# Interface replacements in a nanobody against a TPR repeat protein

## The starting design on the target

The target is a TPR repeat-containing protein from Methanohalophilus, shown here as a sequence that may be one domain of it. TPR repeats are pairs of helices that stack side by side.

Target: MEGMAAEKWFQLGFHAEYPEDKIRCYSRVLEVEKDSLIWDNEAIALVWTNKGIAHSDLTEYQEAIRCFDHALELDGNNPDIWYNRGIVYS

The binder is a nanobody, a single antibody domain that binds mainly through three loops, CDR1 to CDR3. Residues are numbered sequentially along each chain, not by an antibody scheme.

Starting design: QVQLQESGGGLVQPGGSLRLSCAASGRTERIYFWSWFRQAPGKEREFVATANWKVDSVFYADSVQGRFTVSRDNAKNTVYLQMNSLKPEDTAVYYCAIFRSSSRGTFEEYWGQGTQVTVSS

Structure prediction before any mutation:
Amino acid sequence: MEGMAAEKWFQLGFHAEYPEDKIRCYSRVLEVEKDSLIWDNEAIALVWTNKGIAHSDLTEYQEAIRCFDHALELDGNNPDIWYNRGIVYS
Amino acid sequence: QVQLQESGGGLVQPGGSLRLSCAASGRTERIYFWSWFRQAPGKEREFVATANWKVDSVFYADSVQGRFTVSRDNAKNTVYLQMNSLKPEDTAVYYCAIFRSSSRGTFEEYWGQGTQVTVSS
């Protein structure tokens, strides 16, 4: 069981200086969280949102939208996710 | 804008029990994880336990599994760490941490000041 591993990867991504490193770390969270009992849908949605923001910072807008849509599948009534998705189109 | 207050630390004999509390105040909505960490003198801070926001699922470090239990007071933004069968190696400063989201969907982390637990005969 590697639940702590997912949190560790998220913290590394959160504190990373460059968006490429953030994306790498957040992708690892999404890969390993499946083995964790503590990451619920709302927390997973937040990971997708942060990955999408990092893609947006790299002007990778299609990837950003895909990340936000994943987040909305898990937490569809979260206005912060809709806000971030809307920014990409502006 | 979130404050964490740990309490319940102290001196206890081996085999004894303590119950730590972590009370959150301020902007406490959208807390995703409650975590306990500890740091013994001269050592790096180590993971003890992490729970989802409802505290209906908890992951424990192997060294405390079966001896420590995390619980929540539903009426308060307070999480507890019940520590049973304490050993000298449990001696450390214990820290509570929470992770919540900002309005932009990013995690914000907040840490308490720590509470000392000493297990000594």

Every pose and every ranking below is computed from predicted structures and judged at the interface; nothing is measured.

In the starting model, the binder's CDR3 lies against the target's helices. Binder Phe107 packs on target Phe10, Phe14 and Leu46, Thr106 sits on Asn50 and Ile53, and Glu109 hydrogen-bonds to His15. CDR2 covers the loop between two target helices, where Thr50, Asn52 and Phe59 all meet Ile38. CDR1 bridges the two areas: Tyr32 packs on Glu42, Ala43 and Leu46, and Phe33 on Ile38, Trp39 and Ala43. This design is the first incumbent, the running best against which each mutant is compared.

## CDR3 against the helices

F99P/F107V changes two CDR3 residues, and the mutant is expected to be a weaker binder. In the incumbent, Phe99 packs on target Gln11 and Phe107 fills the space between Phe10, Phe14 and Leu46. In the mutant, neither new side chain is placed with confidence. Valine is much smaller than phenylalanine and probably fills that greasy site poorly, but the pair is not separated, so proline may share the blame. The incumbent stays.

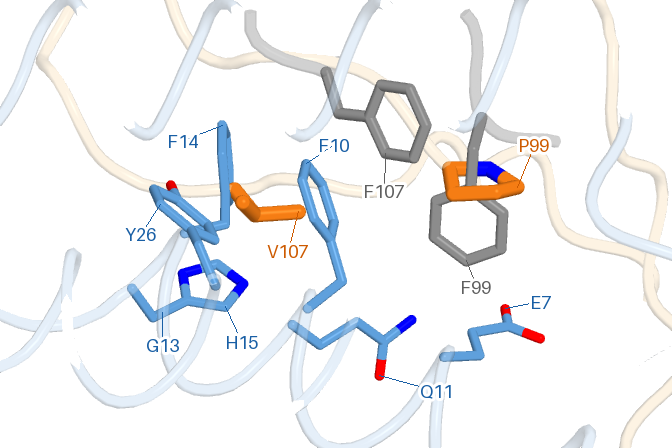
F99P/F107V laid onto the earlier design's pose, with old side chains in gray, new ones in orange, and target residues including Phe10, Gln11 and Phe14 in blue. In every panel, a dashed line is a polar contact in that particular model; some don't hold up in repeat predictions, and the text doesn't count them.

S103H swaps a small CDR3 side chain for a larger ring, and the calculation ranks the mutant level with the incumbent. Ser103 only grazes target Asp80, and His103 does no more. Elsewhere, binder Arg30 gains a salt bridge with Asp80, yet the ranking does not move; the contacts do not say why. The replacement is not kept.

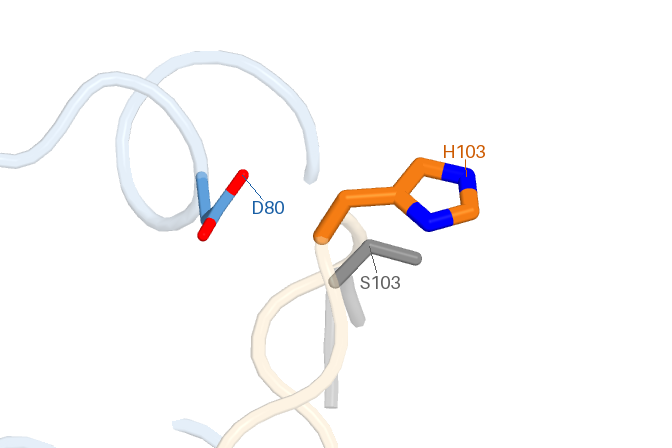
Close-up of S103H beside target Asp80.

## CDR1 and CDR2 around the Leu37–Asp40 loop

N52I, in CDR2, is disfavored by the calculation. Asn52 packs on target Ile38 in the incumbent, whereas Ile52 has no dependable position. In this pose, the polar asparagine appears to suit the loop better than a branched, greasy chain. Asn52 remains.

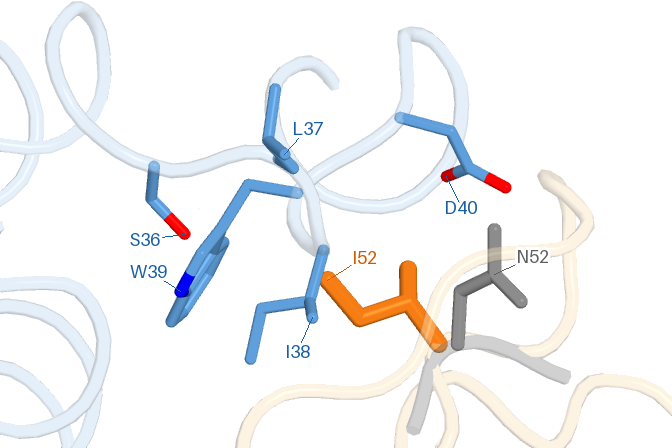
N52I laid onto the earlier design's pose, with target residues Ser36 to Asp40.

Y32R, in CDR1, comes out about even with the incumbent. Tyr32 packs on target Glu42, Ala43 and Leu46; Arg32 keeps only Leu46, while neighboring Arg30 picks up a salt bridge with Asp80. The lost packing and the new charge pairing may roughly cancel. Tyr32 is carried forward.

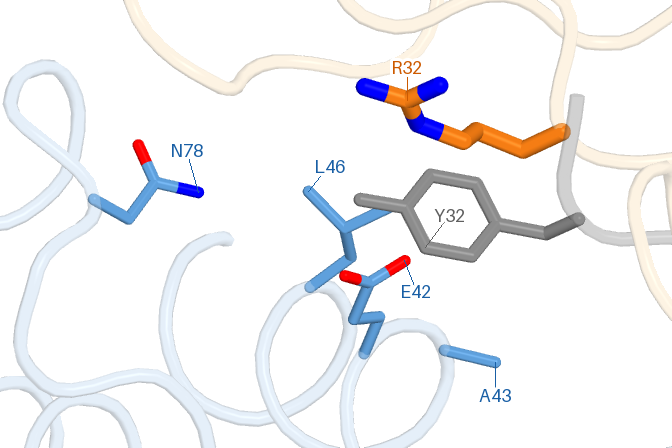
Close-up of Y32R with target residues Glu42, Ala43, Leu46 and Asn78.

F33Y adds a single hydroxyl to a CDR1 ring, and the mutant ranks lower. Phe33 packs on target Ile38, Trp39 and Ala43, but the model has no settled place for Tyr33. The likeliest reason is that a polar group is unwelcome among these mostly nonpolar neighbors. The incumbent keeps its phenylalanine.

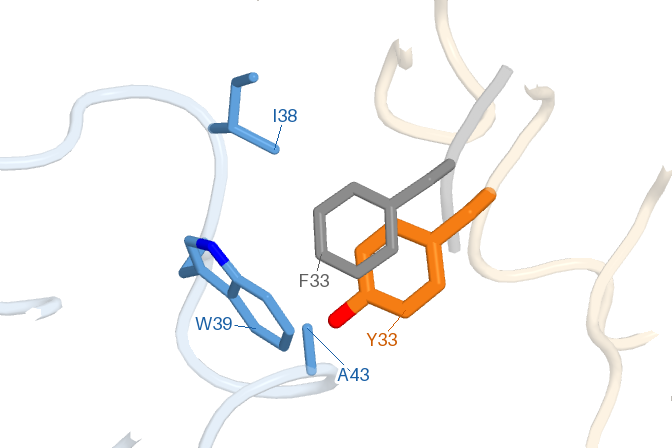
Close-up of F33Y with target residues Ile38, Trp39 and Ala43.

F59I/S102R pairs a CDR2 replacement with one in CDR3, and the prediction separates the mutant from the incumbent by next to nothing. Phe59 packs on target Gly3 and Ile38; Ile59 holds on to Ile38 alone. At position 102, serine and arginine alike make only marginal contact with Asp80. Position 59 seems content with a greasy side chain that is not aromatic, although a small effect from S102R could hide a cost. Neither change is adopted.

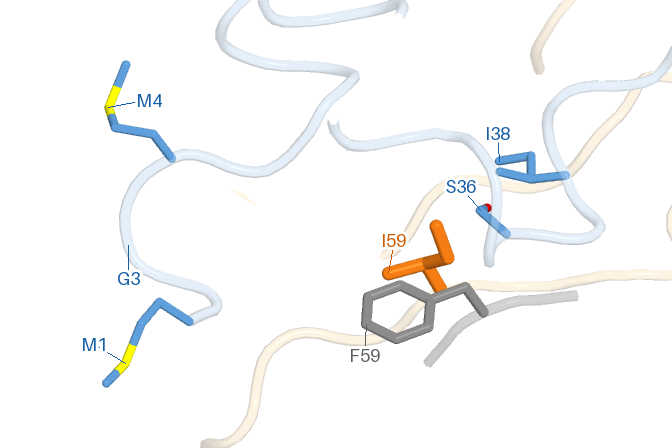
Close-up of F59I with target residues Met1, Gly3, Met4, Ser36 and Ile38.

S35G/F59W/G105L touches all three loops, and this mutant falls behind in the prediction. Ser35 lightly touches target Glu7, Phe59 packs on Gly3 and Ile38, and Gly105 brushes Leu46, Thr49, Asn50, Asp80 and Asn84. None of the three replacements is confidently placed. Gly105 has target residues close by on several sides, so a leucine there may simply be too large, but the trial cannot assign the loss to one change. The incumbent is still the starting design.

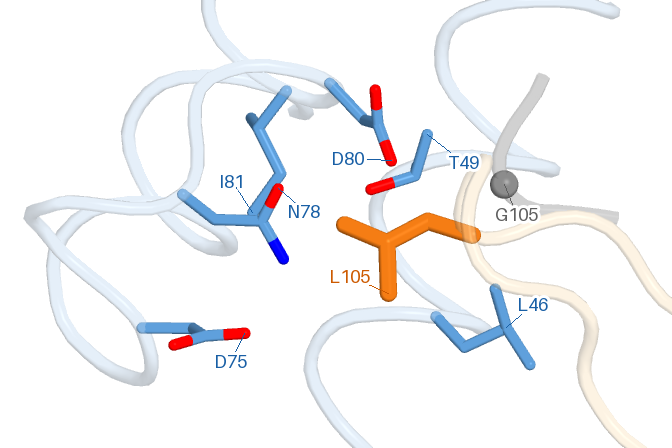
Close-up of G105L with target residues Leu46, Thr49, Asp75, Asn78, Asp80 and Ile81.

K54R/D56N alters two CDR2 residues that have no steady contact with the target, and the mutant is expected to be a stronger binder. Arg54 now forms a salt bridge with target Asp40 and Glu42, while Asn56 still touches nothing reliably. Pairing a positive side chain with two acids plausibly helps, though D56N is never tested apart from it. Both replacements enter the new incumbent.

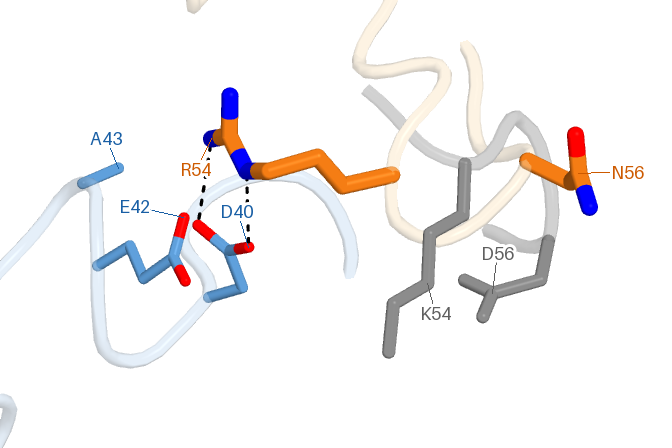
Close-up of K54R/D56N with target residues Asp40, Glu42 and Ala43.

N52P returns to CDR2, now beside Arg54, and ranks far lower than the incumbent. Here the side chain of Asn52 hydrogen-bonds to the backbone of target Ile38 and to Asp40, as well as packing on Ile38. Pro52 is not confidently modelled, and its side chain cannot form hydrogen bonds, which probably accounts for part of the large drop. Asn52 stays in place.

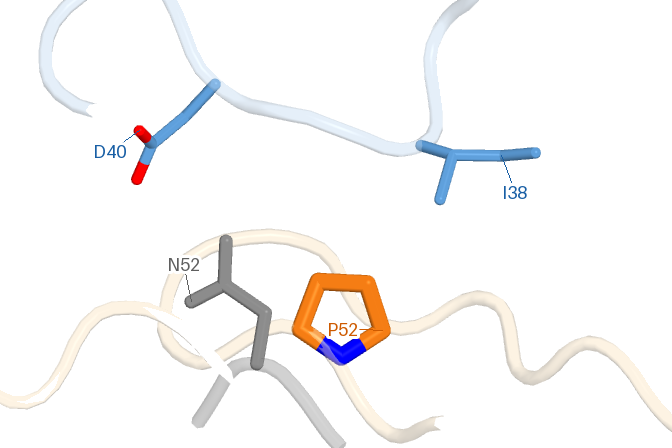
Close-up of N52P with target residues Ile38 and Asp40.

## Gly105 and the outer CDR2 positions

R54F/G105S/T106V combines one CDR2 replacement with two in CDR3, and the calculation disfavors it heavily. Arg54 gives up its salt bridge with target Asp40 and Glu42, Gly105 its backbone hydrogen bond to Asn50, and Thr106 its light touch on Asn50 and Ile53. No new side chain has a trustworthy position. Losing the charge of Arg54 next to two acids is a likely contributor, but the three effects are not separated. The incumbent is unchanged.

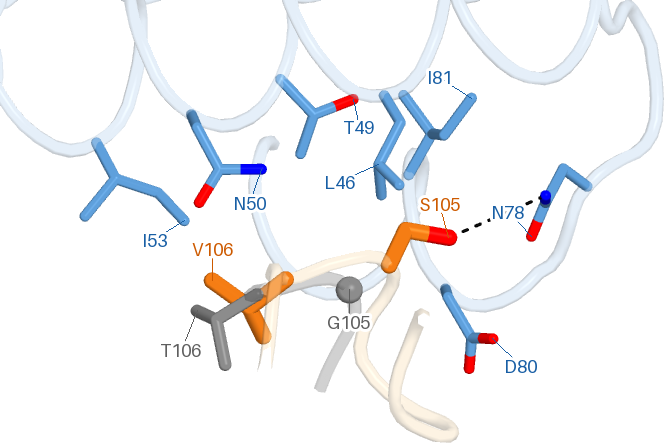
Close-up of G105S/T106V with target residues Leu46, Thr49, Asn50, Ile53, Asn78, Asp80 and Ile81.

F59L, a lone CDR2 replacement, comes out ahead in the prediction. The contacts offer little explanation: Leu59 packs on target Gly3, Met4 and Ile38 just as Phe59 does, and the framework residue Phe37 even loses its packing on Gln11. What can be said is that this greasy patch does not need an aromatic ring. Leu59 joins the incumbent.

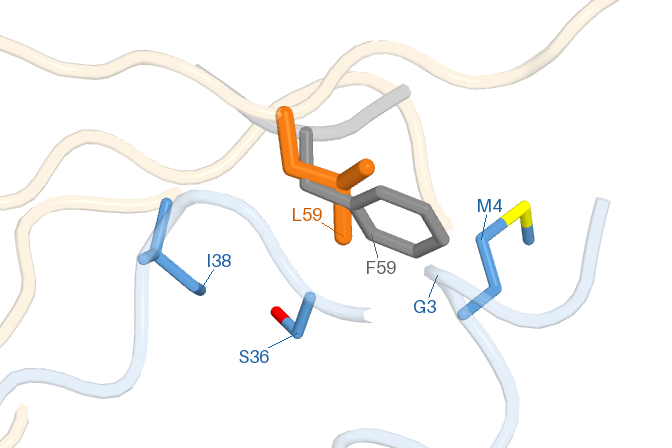
Close-up of F59L with target residues Gly3, Met4, Ser36 and Ile38.

T50S trims one methyl group in CDR2, with no real change in rank. Thr50 packs on target Ile38, while Ser50 only skims Ile38 and Glu7. That methyl group apparently contributes little in this pose. Thr50 is retained.

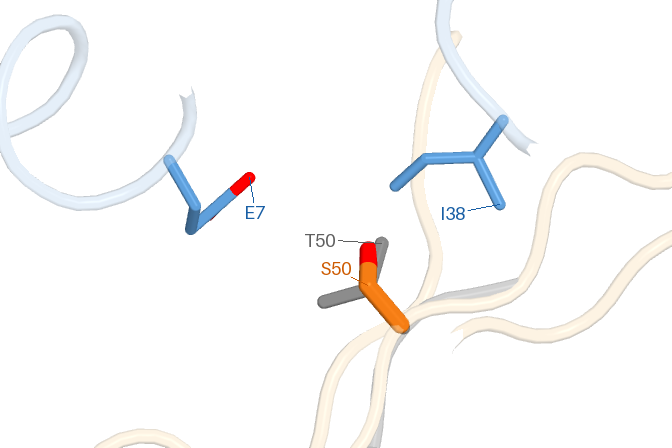
Close-up of T50S with target residues Glu7 and Ile38.

## CDR3 and Phe33 between the helices

F99N/R104T/T106D rewrites three CDR3 positions, and the mutant ranks higher than the incumbent. The whole pose shifts. Asn99 hydrogen-bonds to target Gln11 and packs on Phe10, and Asp106 packs on Ile53, where Thr106 only grazed it. The hydrogen bond from residue 104 to Asn84 survives, as expected of a bond made by the binder's backbone. In CDR1, Tyr32 gains a hydrogen bond to Glu42, and Phe33 trades Ile38 and Ala43 for Glu7 and Phe10; framework Phe47 leaves Met4. The gain belongs to the trio and its new pose, not to any one member. All three are carried forward.

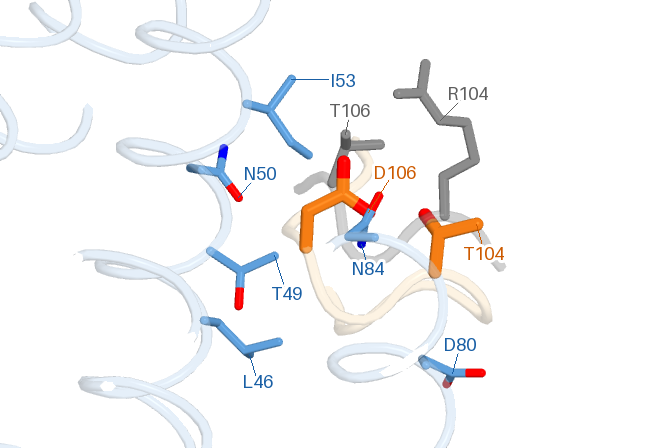
Close-up of R104T/T106D with target residues Leu46, Thr49, Asn50, Ile53, Asp80 and Asn84.

F33A/S35R replaces two CDR1 residues and is predicted to bind far more weakly. In the shifted pose, Phe33 packs on target Glu7, Phe10 and Trp39, and Ser35 hydrogen-bonds to Gln11. Neither Ala33 nor Arg35 is placed reliably. Alanine is too small to replace the ring's packing, which is a probable cause, but the bulky charge at position 35 may weigh just as much. The incumbent holds.

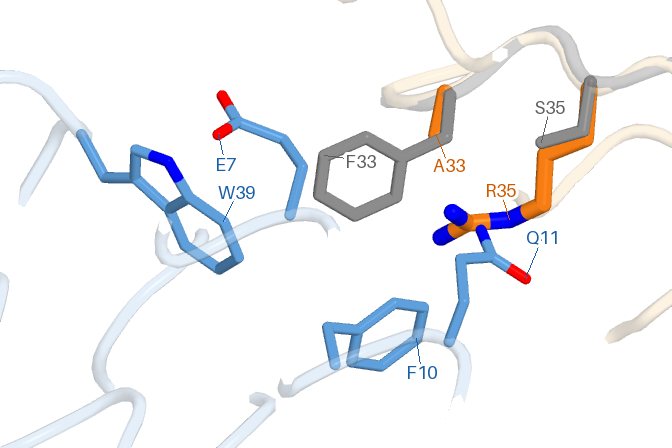
F33A/S35R laid onto the earlier design's pose, with target residues Glu7, Phe10, Gln11 and Trp39.

## CDR2 in the shifted pose

L59F restores the original CDR2 phenylalanine, and the two versions rank essentially level. Leu59 now packs on target Ala5, Glu7 and Lys8; Phe59 keeps Ala5 and Lys8 but not Glu7. In this pose, the site seems to accept either greasy side chain. Leu59 is kept.

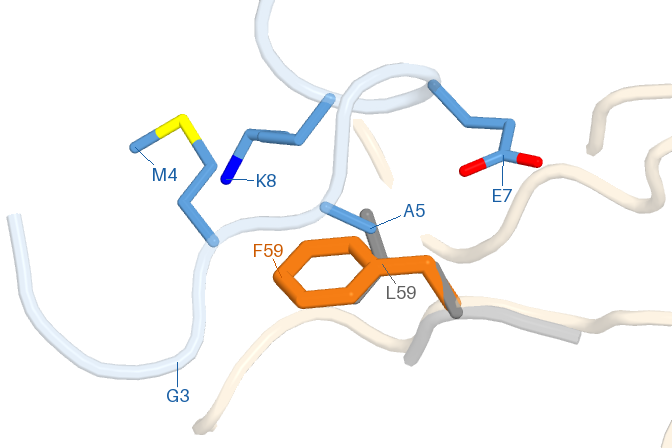
Close-up of L59F with target residues Gly3, Met4, Ala5, Glu7 and Lys8.

N52P is tried again in the new pose, and this time the mutant is favored by the calculation. Asn52 has been hydrogen-bonding to and packing on target Glu7; Pro52 packs instead on Met4 and Ile38. Phe33 regains Ile38, and Thr50 both packs on and hydrogen-bonds to Gln11. In exchange, Arg54 loses its salt bridge with Glu42, and Leu59 its contact with Glu7. A nonpolar proline plausibly suits Met4 and Ile38, and here it no longer costs the bonds to Ile38 and Asp40 that Asn52 made earlier. Pro52 becomes part of the incumbent.

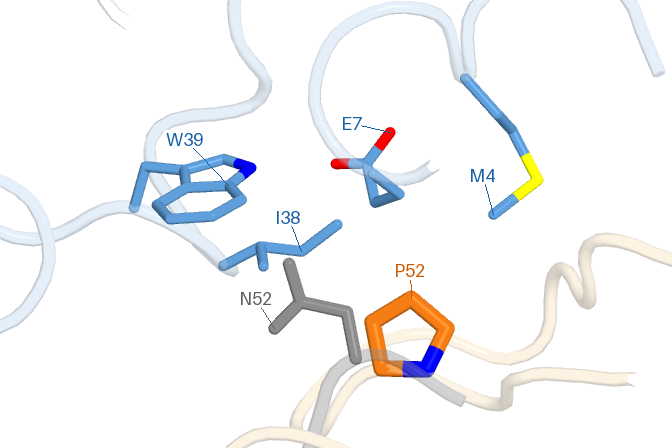
Close-up of N52P with target residues Met4, Glu7, Ile38 and Trp39.

## Gly105, Phe33 and the charged edge

G105Y, a single CDR3 replacement, ranks far below the incumbent. The backbone of Gly105 hydrogen-bonds to target Thr49, and with tyrosine the model loses confidence in the residue altogether. The large side chain probably has no room this close to the target. Gly105 stays.

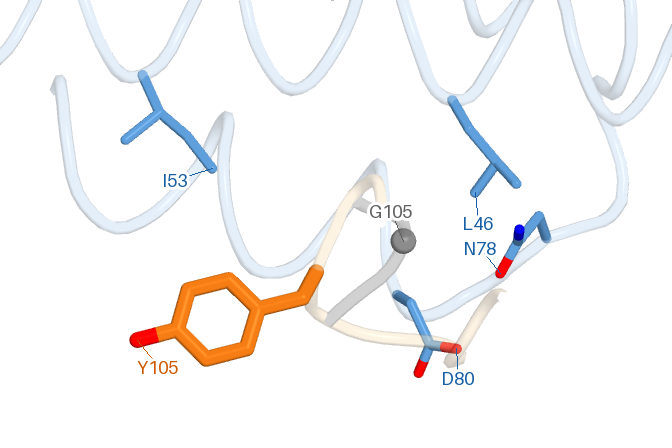
G105Y laid onto the earlier design's pose, with target residues Leu46, Ile53, Asn78 and Asp80.

F33N/G105H changes CDR1 and CDR3 together, and it too is expected to be a much weaker binder. Phe33 packs on target Glu7, Phe10, Ile38 and Trp39, and Gly105 keeps its backbone bond to Thr49; neither contact is recovered with confidence. A small polar side chain is a poor substitute for an aromatic ring at position 33, though the histidine may do equal harm. Both original residues remain.

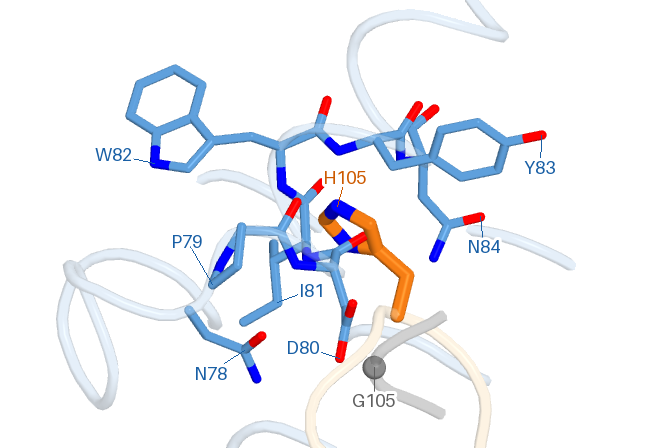
G105H laid onto the earlier design's pose, with target residues Asn78 to Asn84.

R30F/N99K/D106N spans CDR1 and CDR3, and the mutant drops far behind in the prediction. Arg30 has a salt bridge with target Asp40 and Glu42, Asn99 packs on Phe10, and Asp106 packs on Thr49 and Ile53. All three replacements lack a confident position. Phenylalanine cannot pair with the two acids, a likely part of the loss, but the shares of the other two are unknown. The incumbent stands.

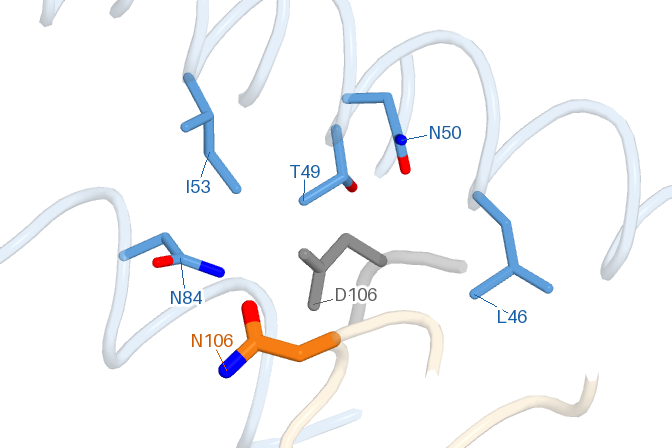
D106N laid onto the earlier design's pose, with target residues Leu46, Thr49, Asn50, Ile53 and Asn84.

## The resulting interface

The overall best is therefore the incumbent that took up N52P. Relative to the starting design it carries N52P/K54R/D56N/F59L/F99N/R104T/T106D, and it is predicted to be a far stronger binder.

Final design: QVQLQESGGGLVQPGGSLRLSCAASGRTERIYFWSWFRQAPGKEREFVATAPWRVNSVLYADSVQGRFTVSRDNAKNTVYLQMNSLKPEDTAVYYCAINRSSSTGDFEEYWGQGTQVTVSS

Its modelled interface is confident. Phe107 is the most heavily engaged binder residue, packing on target Phe10, Phe14, Trp39, Ala43, Leu46, Val47 and Asn50. Arg30 pairs with Asp40 and Glu42, and Arg54 with Asp40.

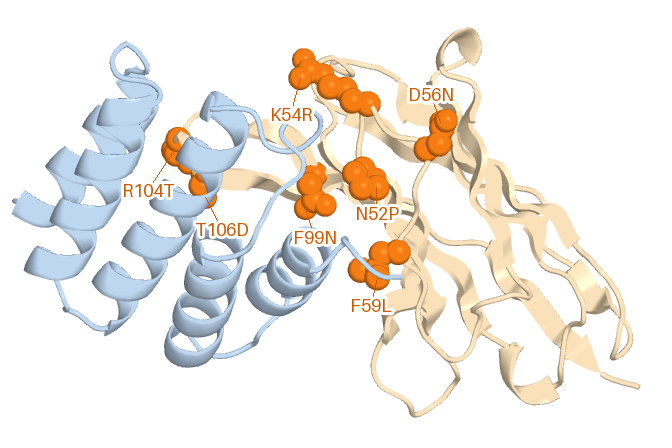
The whole final complex, with the target in pale blue, the binder in pale orange, and the side chains that differ from the start as orange spheres.

## What this target wants from a binder

The predictions favor a greasy, aromatic center. Phe33 is the best-supported case: even an added hydroxyl costs rank, and alanine or asparagine, each tested with a second change, does much worse. Phe107 makes the broadest contact, and its one replacement, valine, loses alongside F99P.

Position 105 favors glycine. Tyrosine alone is strongly disfavored, and leucine, serine and histidine all appear in losing combinations, so side chains here are best avoided.

The acidic patch of Asp40 and Glu42 calls for positive charge. Arginine at 54 arrives in a winning pair, and phenylalanine at 54 or 30 appears only in mutants that rank far lower.

Position 59 wants a greasy side chain without being strict about its shape: leucine is the choice, phenylalanine is close or equal, and isoleucine is tolerated in a pair. Position 52 depends on the pose. Asparagine is favored while it bonds to the Ile38–Asp40 loop, and proline once the binder has shifted.

Asn99, Thr104 and Asp106 are favored as a set, with no evidence on which matters most. Position 103 is permissive, and positions 32 and 50 tolerate change in the earlier poses, so they promise less. Any replacement is best judged again whenever the predicted pose moves.